EspA is a secretion protein from Burkholderia. The sequence used here, which may represent a single domain, was: MTTITHNPVQFQMSQSVSGSEAGGHNVKNSHPIGDSIAMMLVIMDLLSRQTSAKLDDMQKKSNISRDAQDMANKVEASLAKLIKAEDKTTLDDSVIQYLRENNILVNDKTIDEFLADKEGGKLDKADLMSVKAALESVAGRASDFVQQSQLKMQQLMQNYNTAVQMINSLQSMLAESTKGIASAIR

Its binding site lay along two helical stretches, one running from about G34 to R66 and the other from V146 to L174, and mixed nonpolar side chains with many polar ones. Against it lay a 64-residue minibinder of two helices, which began as: MSFEEFRQMVLRHLQAALADLEKTLKGVKELNKREGSPNLAKIAEQIETQIKNVKIAIRRTKAM

All structures were computed, and every effect described reflects how a model judged the interface, not a measurement. Each candidate carried one substitution in the binder and was compared with the reference, the best design up to that point.

The first candidate was M9F, in helix 1, where methionine only grazed the target's L41. Predicted affinity was essentially unchanged. The phenylalanine rested against L41, but this closer contact brought no evident gain, and methionine stayed.

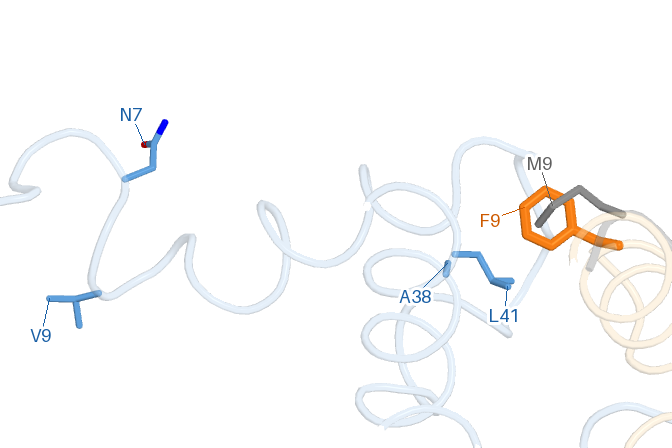
M9F beside the target's A38 and L41, with the old side chain gray, the new one orange and target residues blue. The close-ups each come from a single predicted structure, whose polar contacts are dashed; only those that persist from model to model count as bonds in the text.

G27D placed a carboxylate in helix 1 where glycine had lain at the edge of the target's L55 and Q59. The candidate was expected to be a weaker binder. The model could not place it reliably, though a charge beside leucine was plausibly unwelcome.

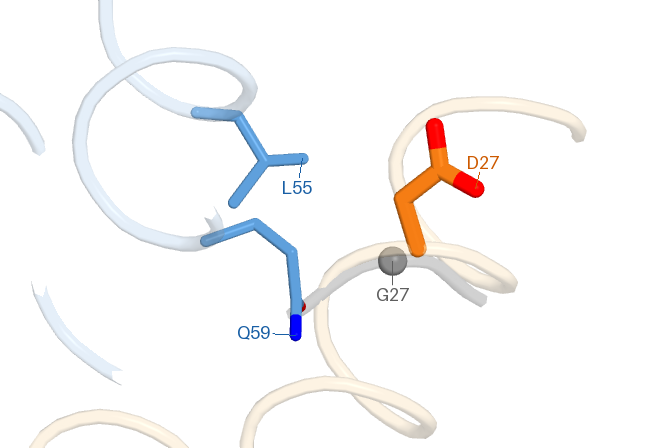
G27D with the target's L55 and Q59.

One turn along, L31V shortened a leucine that nestled against the target's M58 and Q59. Predicted affinity fell sharply, and no dependable complex emerged. Valine, shorter and less suited to helices, may have failed to reach the methionine.

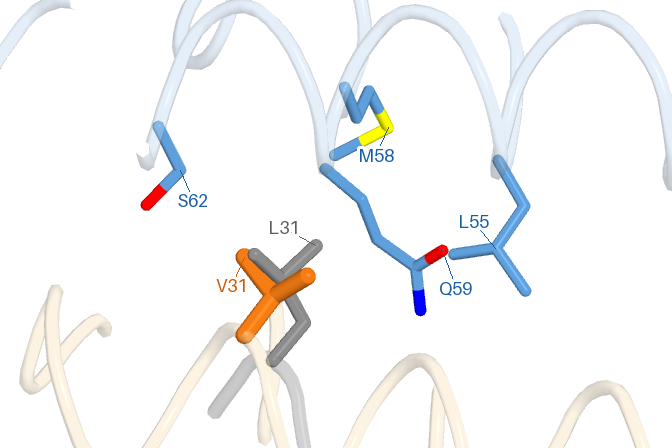
L31V with the target's L55, M58, Q59 and S62.

In helix 2, R60K replaced an arginine that hydrogen-bonded to the target's N168, including its backbone, and to S172, while leaning on Q171. The candidate was predicted to bind more weakly. Its position was uncertain; lysine kept the charge and much of the length but perhaps could not reproduce those bonds.

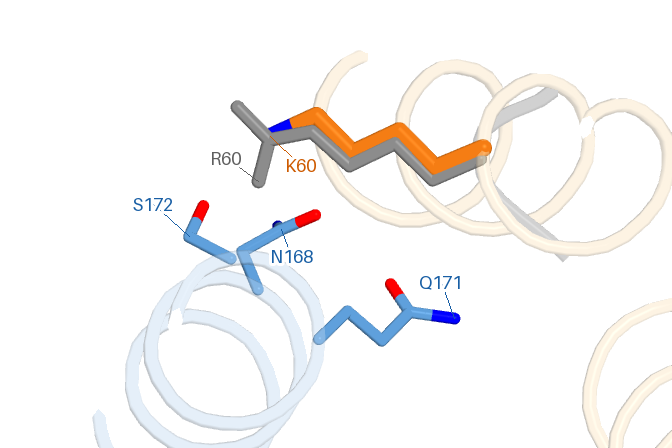
R60K, laid onto the earlier design's pose, with the target's N168, Q171 and S172.

Q50R altered a helix 2 glutamine that hydrogen-bonded to the backbone of the target's M157 and lay against Y160 and N161. By the model, binding became less likely. Without a settled structure, one could only infer that a longer, charged side chain fitted the amide's place poorly.

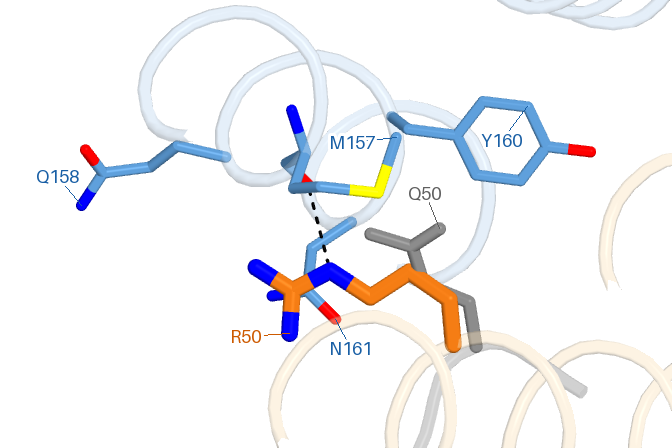
Q50R with the target's M157, Q158, Y160 and N161.

D20G removed a helix 1 aspartate that hydrogen-bonded to the target's S48. Predicted affinity rose, and this candidate became the reference. Glycine made no lasting contact, so the contacts did not explain the gain. Possibly the bond had not repaid the cost of drawing a carboxylate out of water.

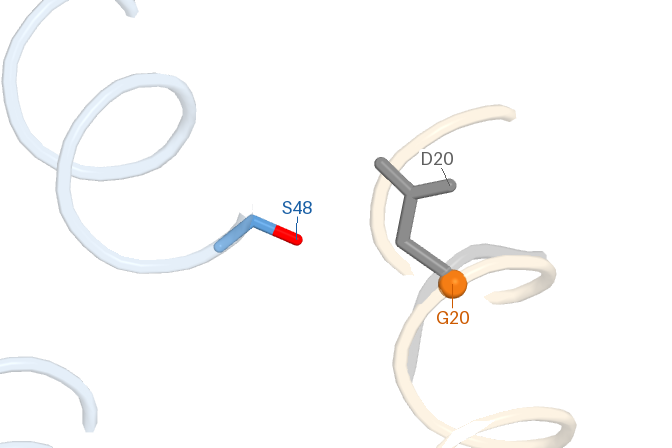
D20G with the target's S48.

Near the start of helix 1, F6P replaced a ring seated against the target's G34 and I37. The result was expected to be a much weaker binder and had no reliable placement. Proline probably both vacated this nonpolar patch and disturbed the helix, since it lacks a backbone amide hydrogen.

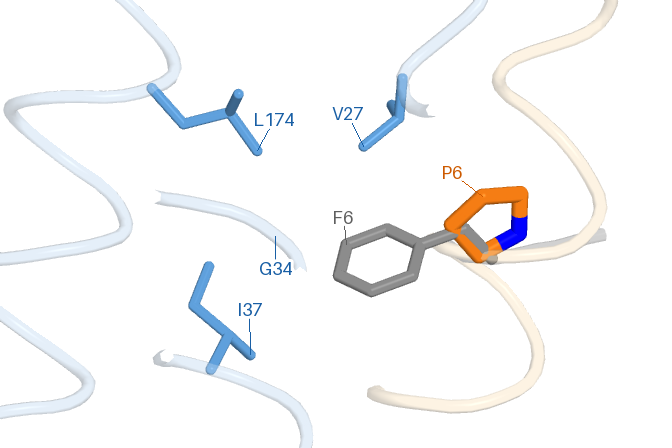
F6P, laid onto the earlier design's pose, with the target's V27, G34, I37 and L174.

I43L exchanged one isomer for another in helix 2, where isoleucine fitted against the target's Q150, M153 and Q154. Predicted affinity dropped steeply, leaving the complex ill defined. Because size and hydrophobicity hardly differed, the position of the branch probably mattered.

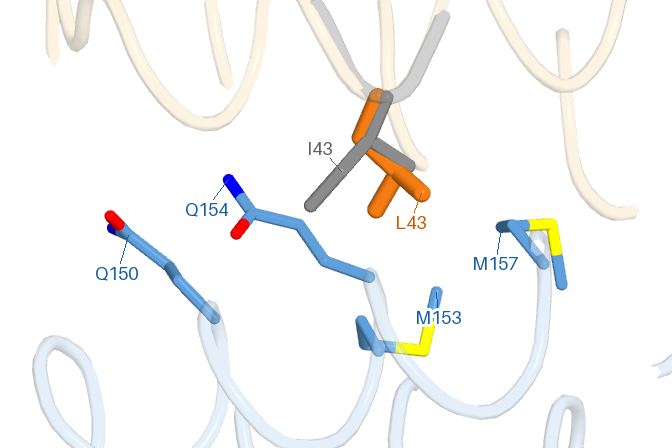
I43L, laid onto the earlier design's pose, with the target's Q150, M153, Q154 and M157.

R34H came at the far end of helix 1, where arginine hydrogen-bonded to the target's N63 and lay against R66 despite their like charges. The candidate was far less likely to bind, by the model, which found no convincing arrangement. Histidine may have lacked the reach to maintain the bond.

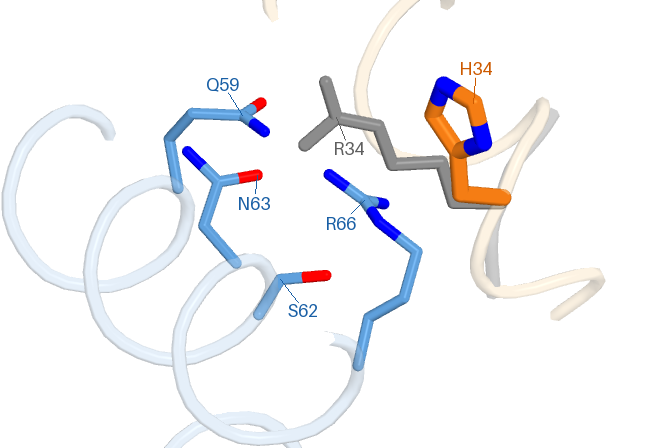
R34H with the target's Q59, S62, N63 and R66.

Next door, E35D shortened a glutamate that hydrogen-bonded to the target's S62 and rested on V146. Binding was predicted to be much weaker. No trustworthy structure resulted, but with the charge conserved, the missing methylene had plausibly served both to reach the serine and to cover the valine.

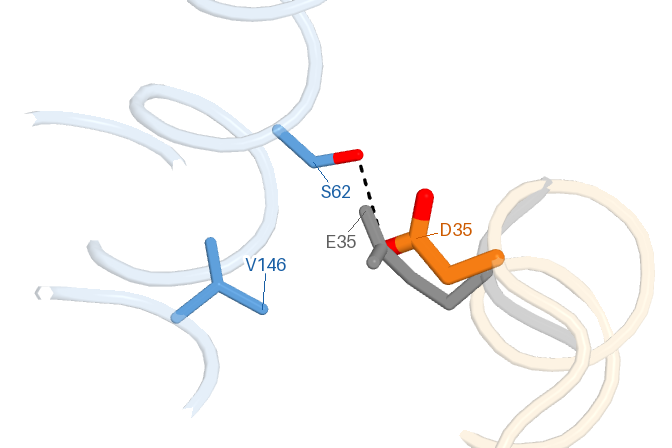
E35D with the target's S62 and V146.

Early in helix 2, L40F enlarged a leucine that sat against the target's Q150. A large fall in predicted affinity followed, with no secure binding mode. The rigid ring may have been too bulky for the space.

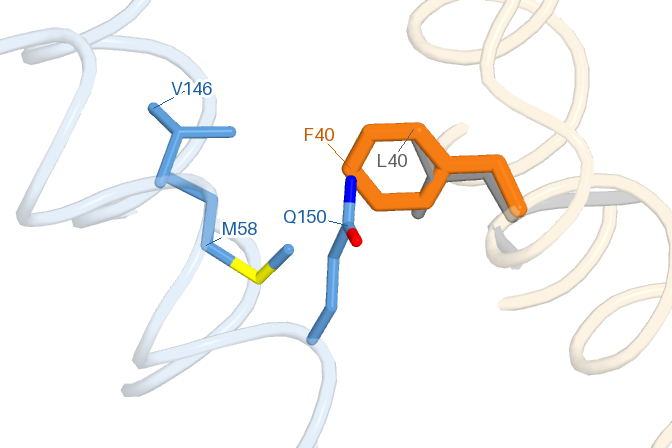
L40F with the target's M58, V146 and Q150.

A57Y introduced an aromatic side chain in helix 2, where the alanine's backbone hydrogen-bonded to the target's N168 and Q171. The candidate was expected to be a far weaker binder and could not be positioned with confidence. Backbone bonds require a close approach, which tyrosine probably obstructed.

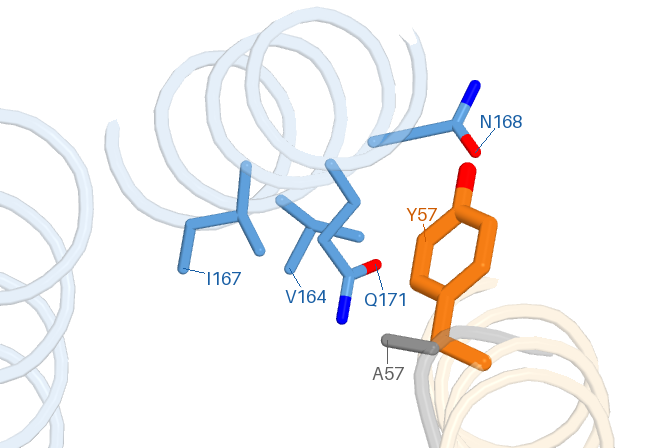
A57Y with the target's V164, I167, N168 and Q171.

R60N returned to the binder's R60, which in the current reference hydrogen-bonded to the target's N168, backbone included. Predicted affinity rose markedly, and the substitution joined D20G in the reference. Asparagine settled against the target's Q171, while the binder's distant R34 gained a hydrogen bond to S62 and closer contact with N63. Given the loss with lysine, a short neutral amide perhaps let the whole binder seat better than either long cation had.

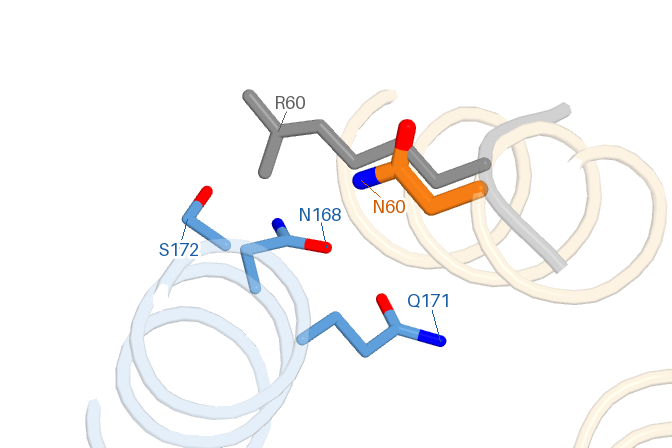
R60N with the target's N168, Q171 and S172.

V54A trimmed a helix 2 valine that met the target's V164. This candidate was predicted to bind more weakly. Alanine scarcely reached V164, and the binder's R34 lost its bond to S62, suggesting that a small nonpolar contact had helped steady the wider interface.

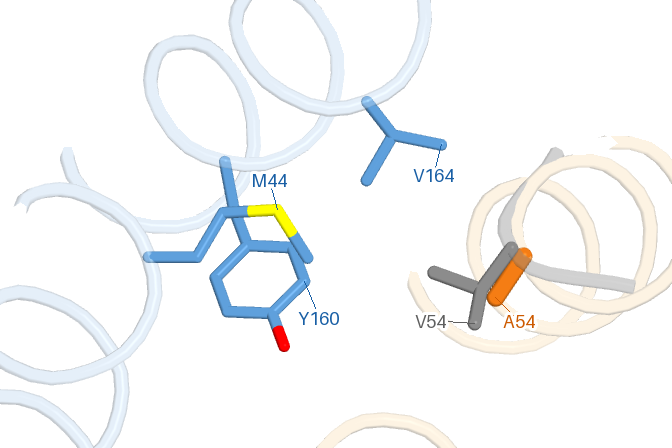
V54A with the target's M44, Y160 and V164.

Near the end of helix 2, T61L replaced a threonine hydrogen-bonded to the target's Q171. By the model, binding became much less likely. Leucine, with no hydroxyl, only brushed Q171. The binder's F3 gained contact with L174, but its R34 lost the S62 bond and its snug fit against N63, so the binder had apparently shifted.

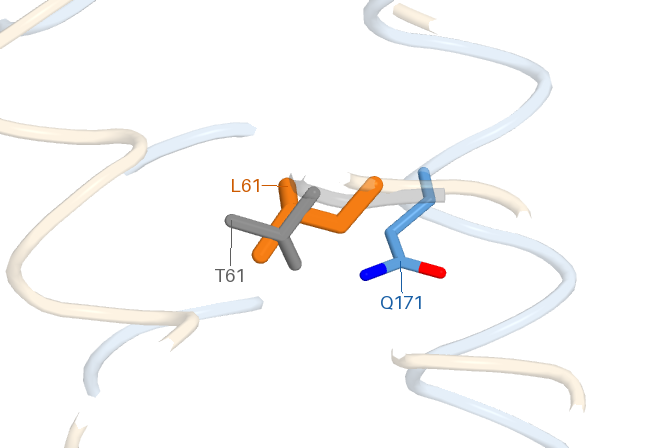
T61L with the target's Q171.

I56V removed a methyl group from a helix 2 residue that only skirted the target's N168. Predicted affinity held about level, and the reference was kept. Valine made the same marginal contact, as would be expected at the rim of an interface.

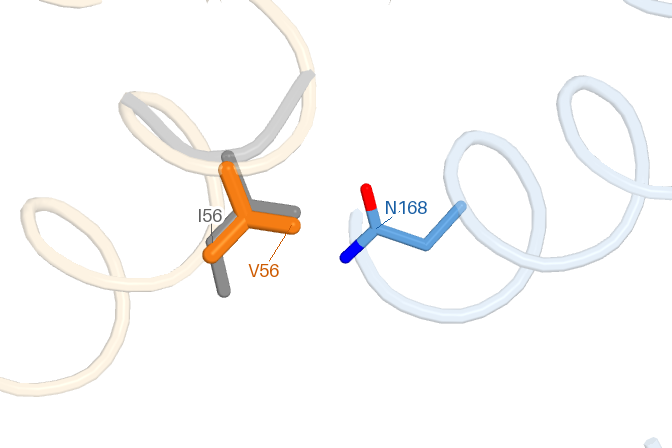
I56V with the target's N168.

R34L revisited the binder's R34, which now hydrogen-bonded to the target's S62 and N63 and lay along N63 and R66. The candidate was predicted to bind far more weakly, with no well-defined complex. Like histidine, leucine removed the clash of charges but lacked arginine's long polar reach, which appeared to matter more.

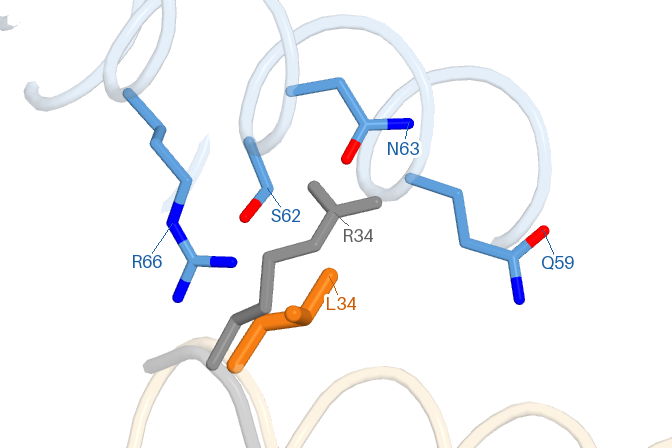
R34L with the target's Q59, S62, N63 and R66.

A17R lengthened a helix 1 alanine that made only slight contact with the target's M44 and Y160. The candidate was expected to be a stronger binder and became the reference. Arginine lay along M44 and D45 and formed a salt bridge with D45, its hydrocarbon stem and charged tip probably each finding a suitable partner.

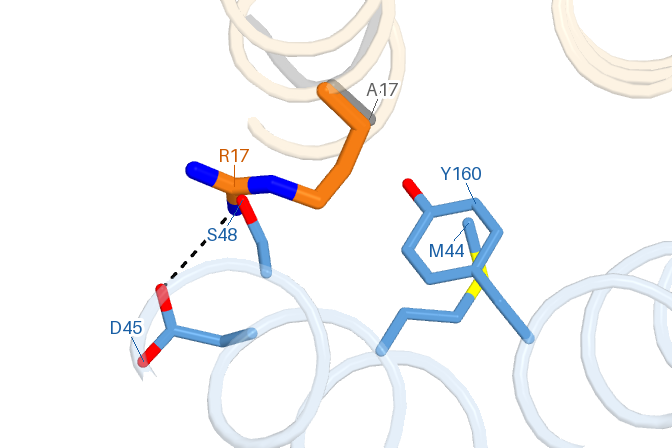
A17R with the target's M44, D45, S48 and Y160.

The best design thus combined A17R, D20G and R60N. It was predicted to bind far more tightly than the starting design, through a confidently modelled interface in which N60 also hydrogen-bonded to the target's Q171. Its sequence was: MSFEEFRQMVLRHLQARLAGLEKTLKGVKELNKREGSPNLAKIAEQIETQIKNVKIAIRNTKAM

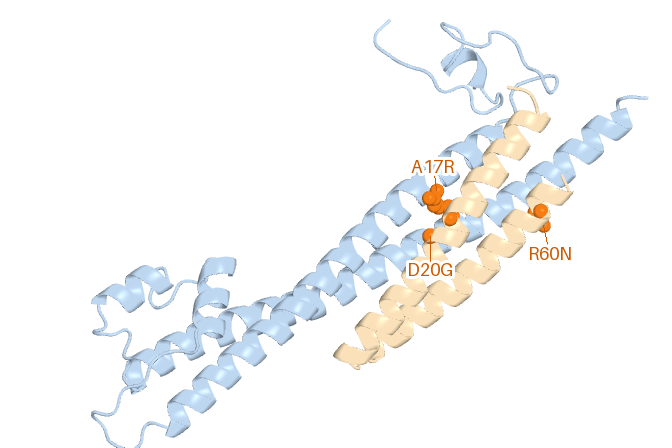
The final complex, with the target pale blue, the binder pale orange and the side chains changed by A17R, D20G and R60N as orange spheres.

Overall, the predictions favored closely fitted nonpolar side chains on the binder: F6 against the target's G34 and I37, L31 against M58, L40 against Q150, I43 against M153 and V54 against V164. The binder's V10, L14, L21, V28 and I47 extended this surface but were never varied, while positions 9 and 56 tolerated the replacements tried.

Among polar contacts, they favored side chains of the right reach: R17 for the target's D45, R34 and E35 for the region around S62 and N63, Q50 for the M157 backbone, and the compact N60 and T61 for Q171. The model preferred glycine to aspartate at binder positions 20 and 27, and alanine to tyrosine at 57. The changes to avoid, on these predictions, were proline at 6, added bulk at 40 or 57, a long cation at 50 or 60, shortening at 31, 34, 35 or 54, and leucine at 43 or 61.